A phenylalanine on a helix sits at the heart of this site on a gamma-glutamylcyclotransferase family protein, with leucines from another helix beside it and polar side chains around the rim. The binder is a nanobody.

Target sequence: MGELVFVYGTLMREQGNHRRFFQGNPEVEFVDEGVVEGLGLYKVAAGYPGAVREKGAFTRGEVFRVSRRVLRSLDLLEDEGDLYIRRKTQVRLQSGAMVEAWVYLWNRKPDPKTRVSEHEQPWCSSSPTGKRIL

Starting nanobody: QVQLQESGGGLVQPGGSLRLSCAASGSTSKILTMGWYRQAPGKQREQVATILVYGGGMYADSVKGRFTISRDNAKNTVYLQMNSLKPEDTAVYYCNAFHLGRDGELADSWGQGTQVTVSS

This is the structural model for those sequences.
């Protein structure tokens, strides 16, 4: 068994941190694509997004099952407790099931000009410029 | 900012074993992953094995069951135990650390590489 985590940024398949943290990791299992209602998505920095609670919005992403050890490593990546806050939320899976999963919520006020519209989701680091920073 | 010192490469016969070591120094508290990549002549550098600061190893399919990565967090050192070596494992093996840089952006640091040659 493990912890369910909903990710919506660099940890998604095909994104930069997926290769480093999830791909080929036996303590990580892809579960499904999913949506969290009531979360707005923002380009909070070059190269990664952040989601905040926002009535009427949704955020598309992916759900993974991870070990508690991997969850600790994700807390370091996301600077949990400062940059992001990890919270349980309900995720509607592509299969139609509802599951409870951890989500990293951006712990700052985002710039409204950086909002990612629902039609532009899921987020992709290579979108407007096609360049990756790291 | 993060410096990596590799050791343990060499020449070995098919079926033999080698153990690589990589010690990290500098800003080691910023390290998120460490691991090993390899590059054979005429090929692109490829992941061999990586390990999270918390968590188990992640392996390329070609080395699963033969190679084992481990980490000693107290020494900031990773090890790659390579068993049942094959000629196709011949390459330069590079230690990698993925970490936060000085400006808070994510960065890679690389070792100088160590040659592993598997030949009769």
């Amino acid at each position: 068994m493990g912890e369910l985590v909903f990710v919506y940024g660099t940890l998604m398949r095909e994104q930069g941190n997926h290769r480093r943290f999830f791909q080929g990791n036996p303590e990580v299992e892809f579960v499904d694509e999913g949506v969290v209602e009531g979360l707005g998505l923002y380009k909070v920095a070059a190269g990664y997004p952040g989601a905040v609670r926002e009535k009427g919005a949704f955020t598309r992403g992916e759900v993974f099952r991870v070990s508690r050890r991997v969850l600790r490593s994700l807390d370091l990546l996301e600077d949990e407790g400062d940059l992001y806050i990890r919270r349980k939320t309900q995720v509607r899976l592509q299969s139609g099931a509802m599951v409870e999963a951890w989500v990293y919520l951006w712990n700052r006020k985002p710039d409204p000009k950086t909002r990612v519209s629902e039609h532009e989701q899921p987020w992709c680091s290579s979108s407007p410029t096609g360049k990756r920073i790291l | 900012q993060v410096q990596l010192q590799e050791s343990g490469g060499g020449l070995v016969q098919p079926g033999g074993s080698l153990r690589l070591s990589c010690a990290a120094s500098g800003s080691t508290s910023k390290i998120l992953t460490m691991g090993w990549y390899r590059q054979a002549p005429g090929k692109q550098r490829e992941q061999v094995a990586t390990i999270l600061v918390y968590g188990g190893g992640m392996y390329a399919d070609s080395v699963k069951g033969r190679f084992t990565i481990s980490r000693d967090n107290a020494k900031n050192t990773v090890y790659l135990q390579m068993n049942s070596l094959k000629p196709e494992d011949t390459a330069v093996y590079y230690c990698n650390a993925f970490h936060l840089g000085r400006d808070g952006e994510l960065a890679d640091s690389w070792g100088q590489g160590t040659q592993v040659t598997v030949s009769s």

Numbering runs sequentially along each chain, without an antibody scheme. Every structure here is computed and every binding outcome is inferred from those models, with nothing measured.

At the start, the binder's L32 and T33 (CDR1), L52 (CDR2) and F98 (CDR3) surround target F21. Binder Y54 lies along target R69, R72, S73 and L76, while binder D108 forms a salt bridge with target R20. Each round mutates the baseline, the best nanobody so far, and mutations carry forward only when they improve on it.

What happens with the conservative pair L32->M + Y54->F? Predicted binding is reduced. Methionine loses target L76, while phenylalanine, lacking a hydroxyl, loses the hydrogen bond to target R72 and also the packing against R69. Either change could be responsible.

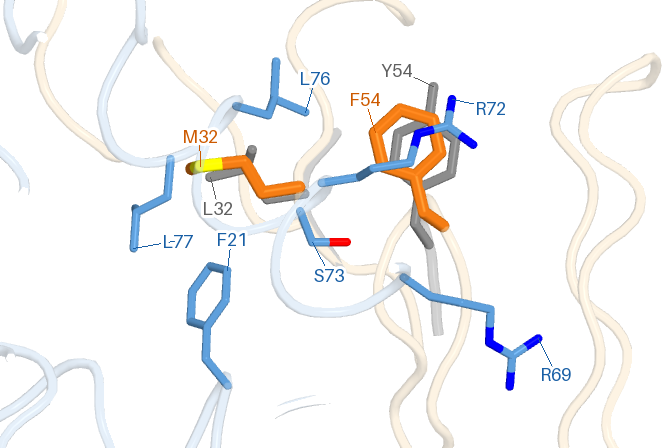
L32->M + Y54->F near target F21, R72 and L76, with old side chains gray, new ones orange and target residues blue. Each close-up shows one of several predicted models, with close polar atoms joined by dashes; some don't hold up in repeat predictions, and the text doesn't count them.

How does T33->E + G57->R + D108->A fare? It sharply reduces predicted binding, leaving no reliable pose. Placing a charge beside target F21 and removing the acid that pairs with R20 are both plausible causes.

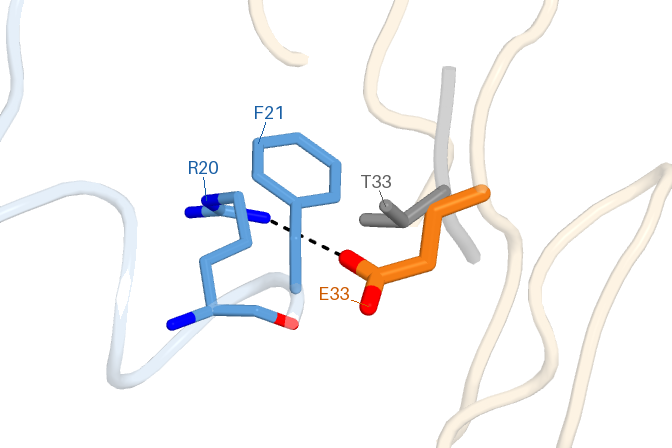
T33->E beside target R20 and F21.

What about T33->Q + Y54->W + G56->D? Predicted binding is greatly reduced, and the nanobody cannot be placed with confidence. All three mutations enlarge residues already touching the target, so crowding may contribute.

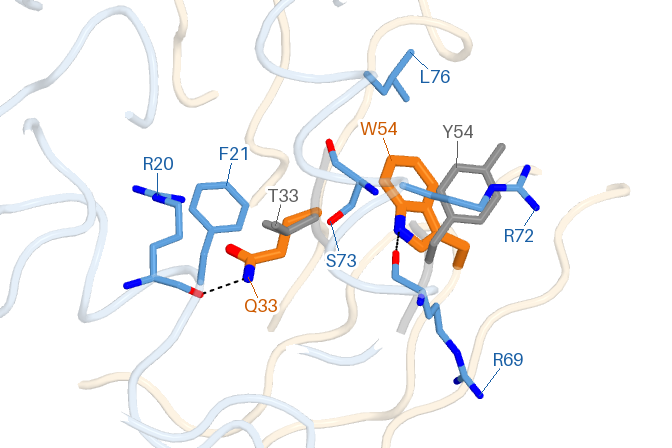
T33->Q + Y54->W with target F21, R72 and L76.

Where does V53->T + F98->Y + E105->G lead? Predicted binding is improved, and all three join the baseline. Tyrosine keeps the ring against target R20 and F21 and adds a hydrogen bond to N17. Threonine settles against target L76, which valine only grazed, while position 105 stays peripheral. Adding contacts while preserving the packing probably explains the gain.

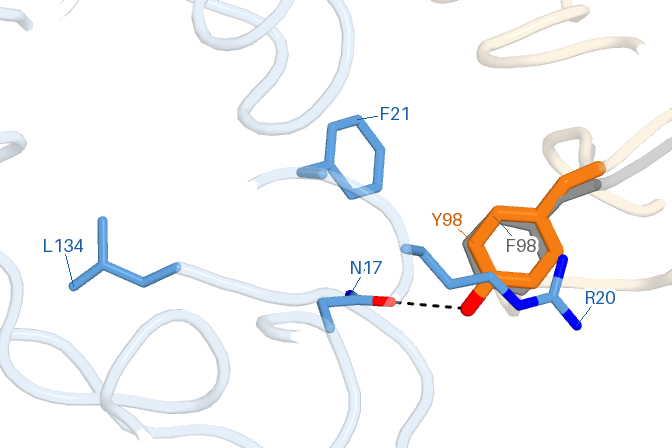
F98->Y among target N17, R20 and F21.

Does H99->F + L100->K matter, at two CDR3 positions without steady target contacts? Yes, it improves predicted binding, and both mutations are kept. Lysine reaches target D79 for a salt bridge and hydrogen-bonds to the backbone of L77. Binder F99 still has no regular partner, making lysine the likelier contributor, though neither is tested alone.

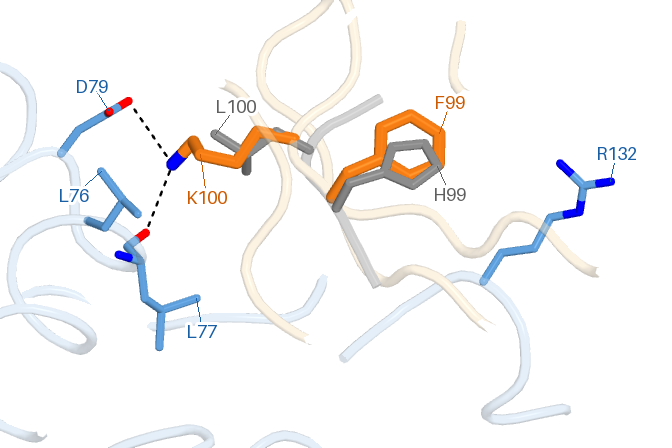
H99->F + L100->K with target L77 and D79.

What follows from Y54->V + K100->R? Predicted binding is reduced. The short valine loses target R72 and L76. Arginine keeps the hydrogen bond to target L77 but touches D79 without a salt bridge, so equal charge does not guarantee the same interaction.

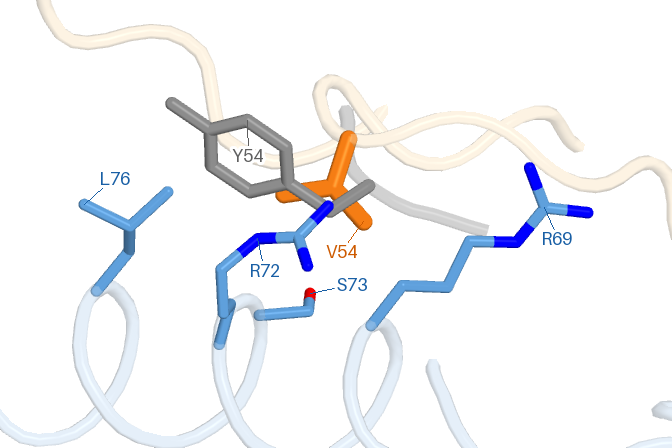
Y54->V facing target R69, R72, S73 and L76.

How much difference does G55->A + D108->S make? Predicted binding is strongly reduced. Alanine gains packing against target R69 and V70, but neighboring binder Y54 loses its hold on R69 and its hydrogen bond to R72. Meanwhile, neutral serine gives up the salt bridge to target R20.

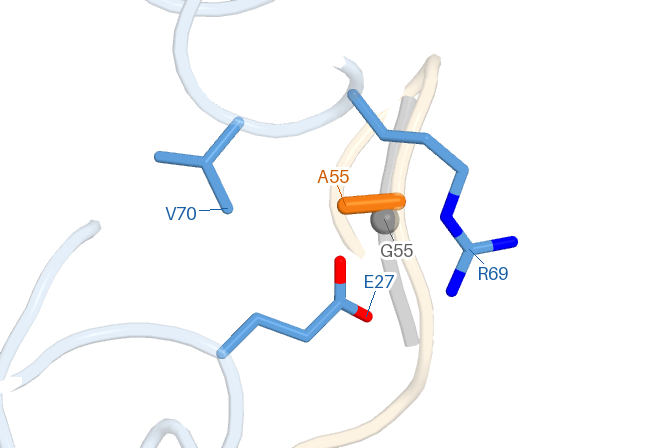
G55->A near target E27, R69 and V70.

And G56->P + Y98->D? This pair reduces predicted binding and shifts the pose. Proline, which has no backbone NH, touches the target's N25 to E27 loop but loses glycine's hydrogen bond to E27. Aspartate pairs with target R20 at the price of the tyrosine's contacts with N17 and F21.

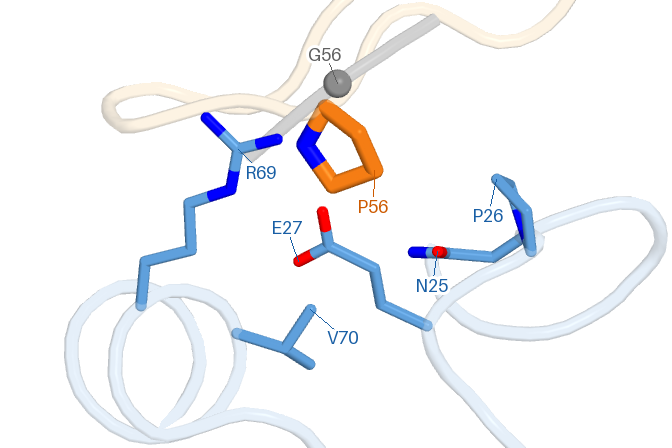
G56->P beside target N25, P26 and E27.

What comes of L52->R + L106->F? Predicted binding falls steeply, with no trustworthy pose to inspect. Binder L52 normally nestles against target F21, V70 and S73, a largely nonpolar spot that probably suits arginine poorly. Extra bulk near target L77 may also matter.

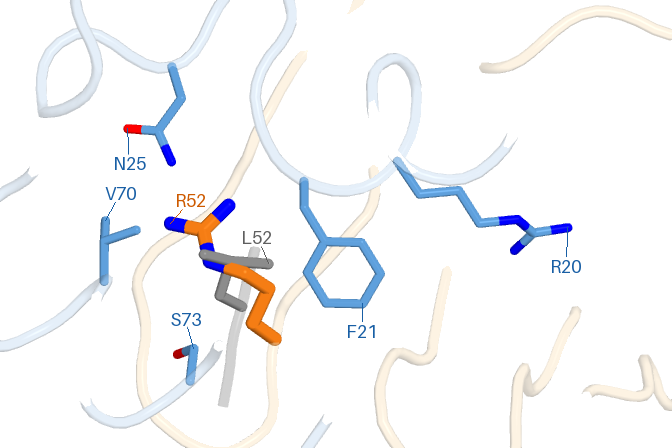
L52->R with target F21, V70 and S73.

What is the effect of G57->S + M58->A in CDR2? Predicted binding is reduced. Serine only brushes the target's G24 to P26 loop, and alanine still meets G24 and N25. The losses appear nearby: binder Y54 lets go of target R69 and its hydrogen bond to R72, and binder G56 no longer bonds to target E27. The mutations may alter how CDR2 sits.

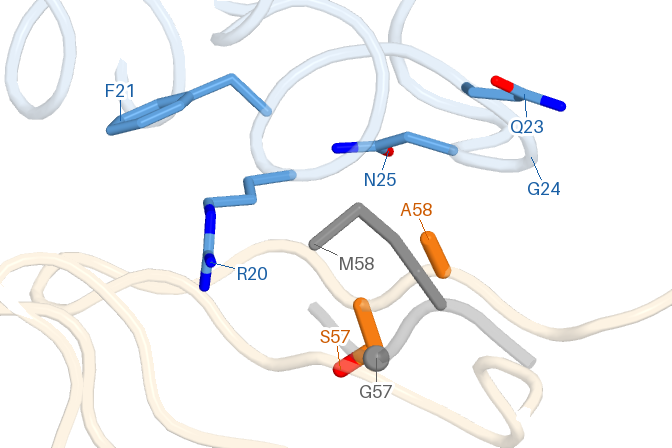
G57->S + M58->A near target G24 and N25.

How does the interface take L52->Y + G55->A + Y98->H? Predicted binding is greatly reduced. The pose is too uncertain for contacts to explain why, although two of the mutations alter side chains that rest on target F21.

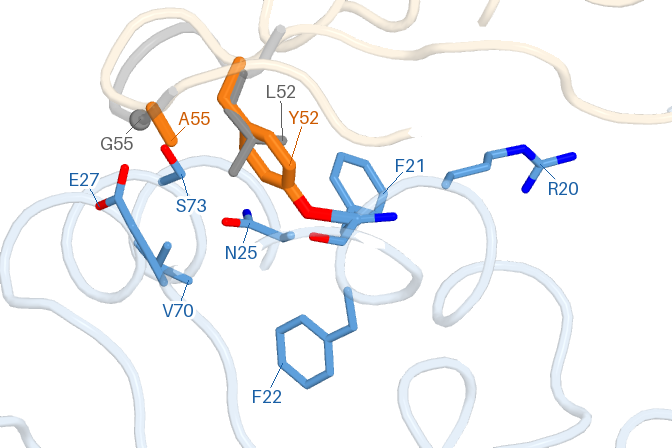
L52->Y + G55->A near target F21, E27 and V70.

What does Y54->L + L106->I do? It brings a large reduction in predicted binding. Leucine at 54 still touches target R72 and L76 but loses R69 and the hydrogen bond to R72. Isoleucine at 106 leaves target L77 and L134 for R20.

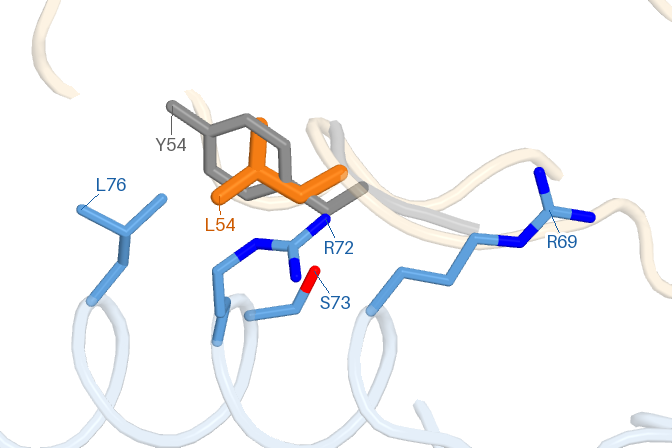
Y54->L against target R69, R72 and L76.

Suppose the mutations are Y54->F + Y98->L + L106->Y? Predicted binding is reduced. Positions 54 and 98 keep their packing but lose their hydrogen bonds to target R72 and N17, respectively. The new tyrosine bonds to the backbone of target L77, apparently without making up the difference.

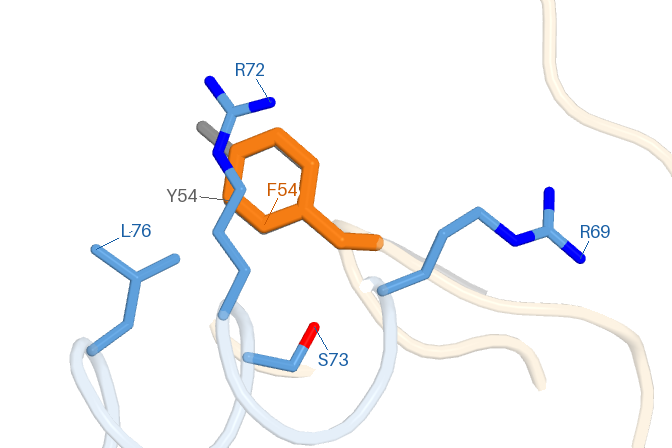
Y54->F alongside target R69, R72, S73 and L76.

How does T33->I + L106->Q turn out? Predicted binding is improved, and both mutations enter the baseline. Isoleucine rests against target R20 and F21, which the baseline's threonine only skims. Glutamine gives up target L134 but stays against L77 and adds a hydrogen bond to N17. Fuller nonpolar packing and the new polar contact may both help.

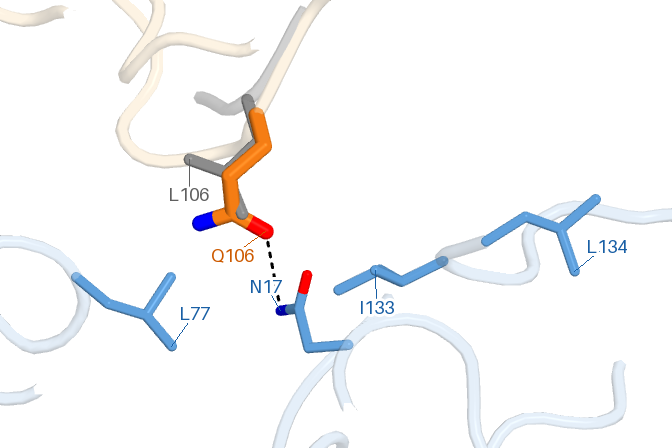
L106->Q among target N17, L77 and L134.

What if the next pair is Y54->D + D108->A? Predicted binding is sharply reduced. Aspartate forms a salt bridge with target R72 but abandons R69, S73 and L76, while alanine loses the salt bridge to target R20. One new charge pair seems a poor exchange for a broad ring contact and an existing pair.

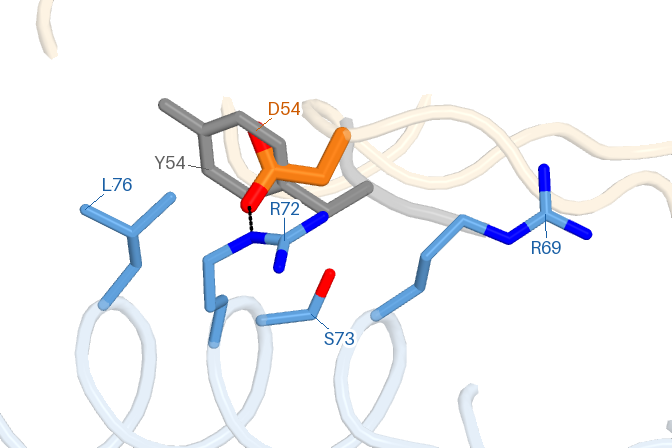
Y54->D with target R69, R72, S73 and L76.

Where does G55->W + N96->D + Y98->G leave the nanobody? Its predicted binding is greatly reduced, and its pose moves. Aspartate replaces a hydrogen bond to target R20 with salt bridges to R19 and R20, and tryptophan lies against target R69. However, glycine loses the tyrosine's contacts with target N17 and F21, and binder L52 comes away from F21 and V70. New polar contacts apparently cannot replace this core packing.

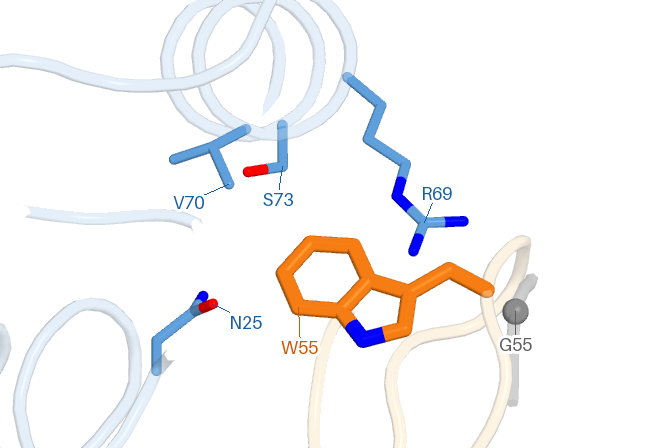
G55->W near target R69 and V70, with the old binder laid onto the new pose.

How does CDR1 respond to I31->V + L32->I? Predicted binding is strongly reduced. Position 31 grazes target L76 either way, but isoleucine at 32 loses its packing on that leucine. In CDR3, bonds to target N17, R20 and D79 also disappear, suggesting that a small change of shape can spread across the interface.

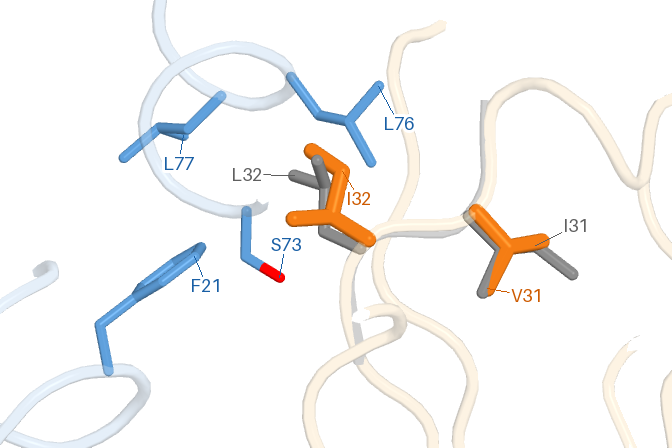
I31->V + L32->I beside target F21, L76 and L77.

What results from T53->I + Y98->F + K100->L? This round reduces predicted binding. Isoleucine makes only glancing contact with target L76, phenylalanine loses target N17, and leucine cannot form the salt bridge to target D79. These positions seem better served by side chains with polar groups.

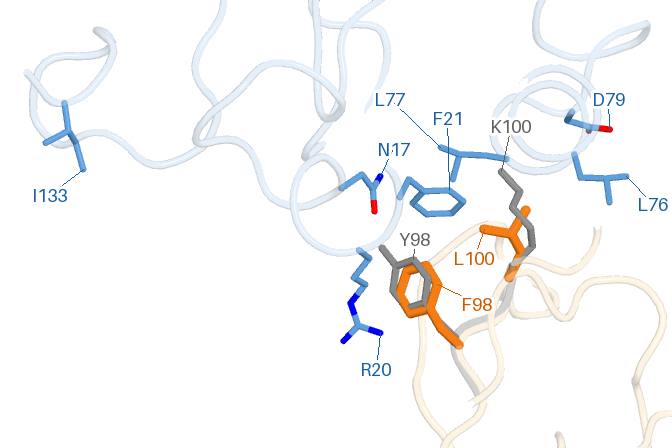
Y98->F + K100->L with target N17, F21, L77 and D79.

The best nanobody overall carries T33->I + V53->T + F98->Y + H99->F + L100->K + E105->G + L106->Q. Its predicted binding is greatly improved over the start, and its interface is modelled with confidence.

Final nanobody: QVQLQESGGGLVQPGGSLRLSCAASGSTSKILIMGWYRQAPGKQREQVATILTYGGGMYADSVKGRFTISRDNAKNTVYLQMNSLKPEDTAVYYCNAYFKGRDGGQADSWGQGTQVTVSS

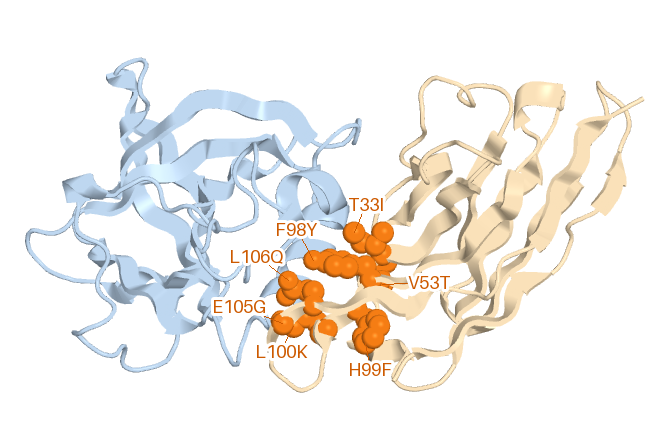
The final complex, with the target pale blue, the binder pale orange and side chains that differ from the start as orange spheres.

For this target, the predictions favor a nonpolar cluster of binder L32, I33 and L52 around target F21, completed by the ring of binder Y98, which also hydrogen-bonds to target N17. They favor tyrosine at binder position 54, spanning the target helix from R69 to L76 and bonding to R72, with T53 and the glycines at 55 and 56 beside it. Around the rim, they favor matched polar partners: binder D108 and N96 for target R20, binder K100 for target D79, and binder Q106 for target N17.

The models argue against placing charges beside target F21, replacing either binder tyrosine at 54 or 98, enlarging the CDR2 glycines or removing the acid at binder position 108. Even conservative swaps at binder L32 accompany reduced predicted binding. Because every round combines mutations, each of these preferences remains an inference.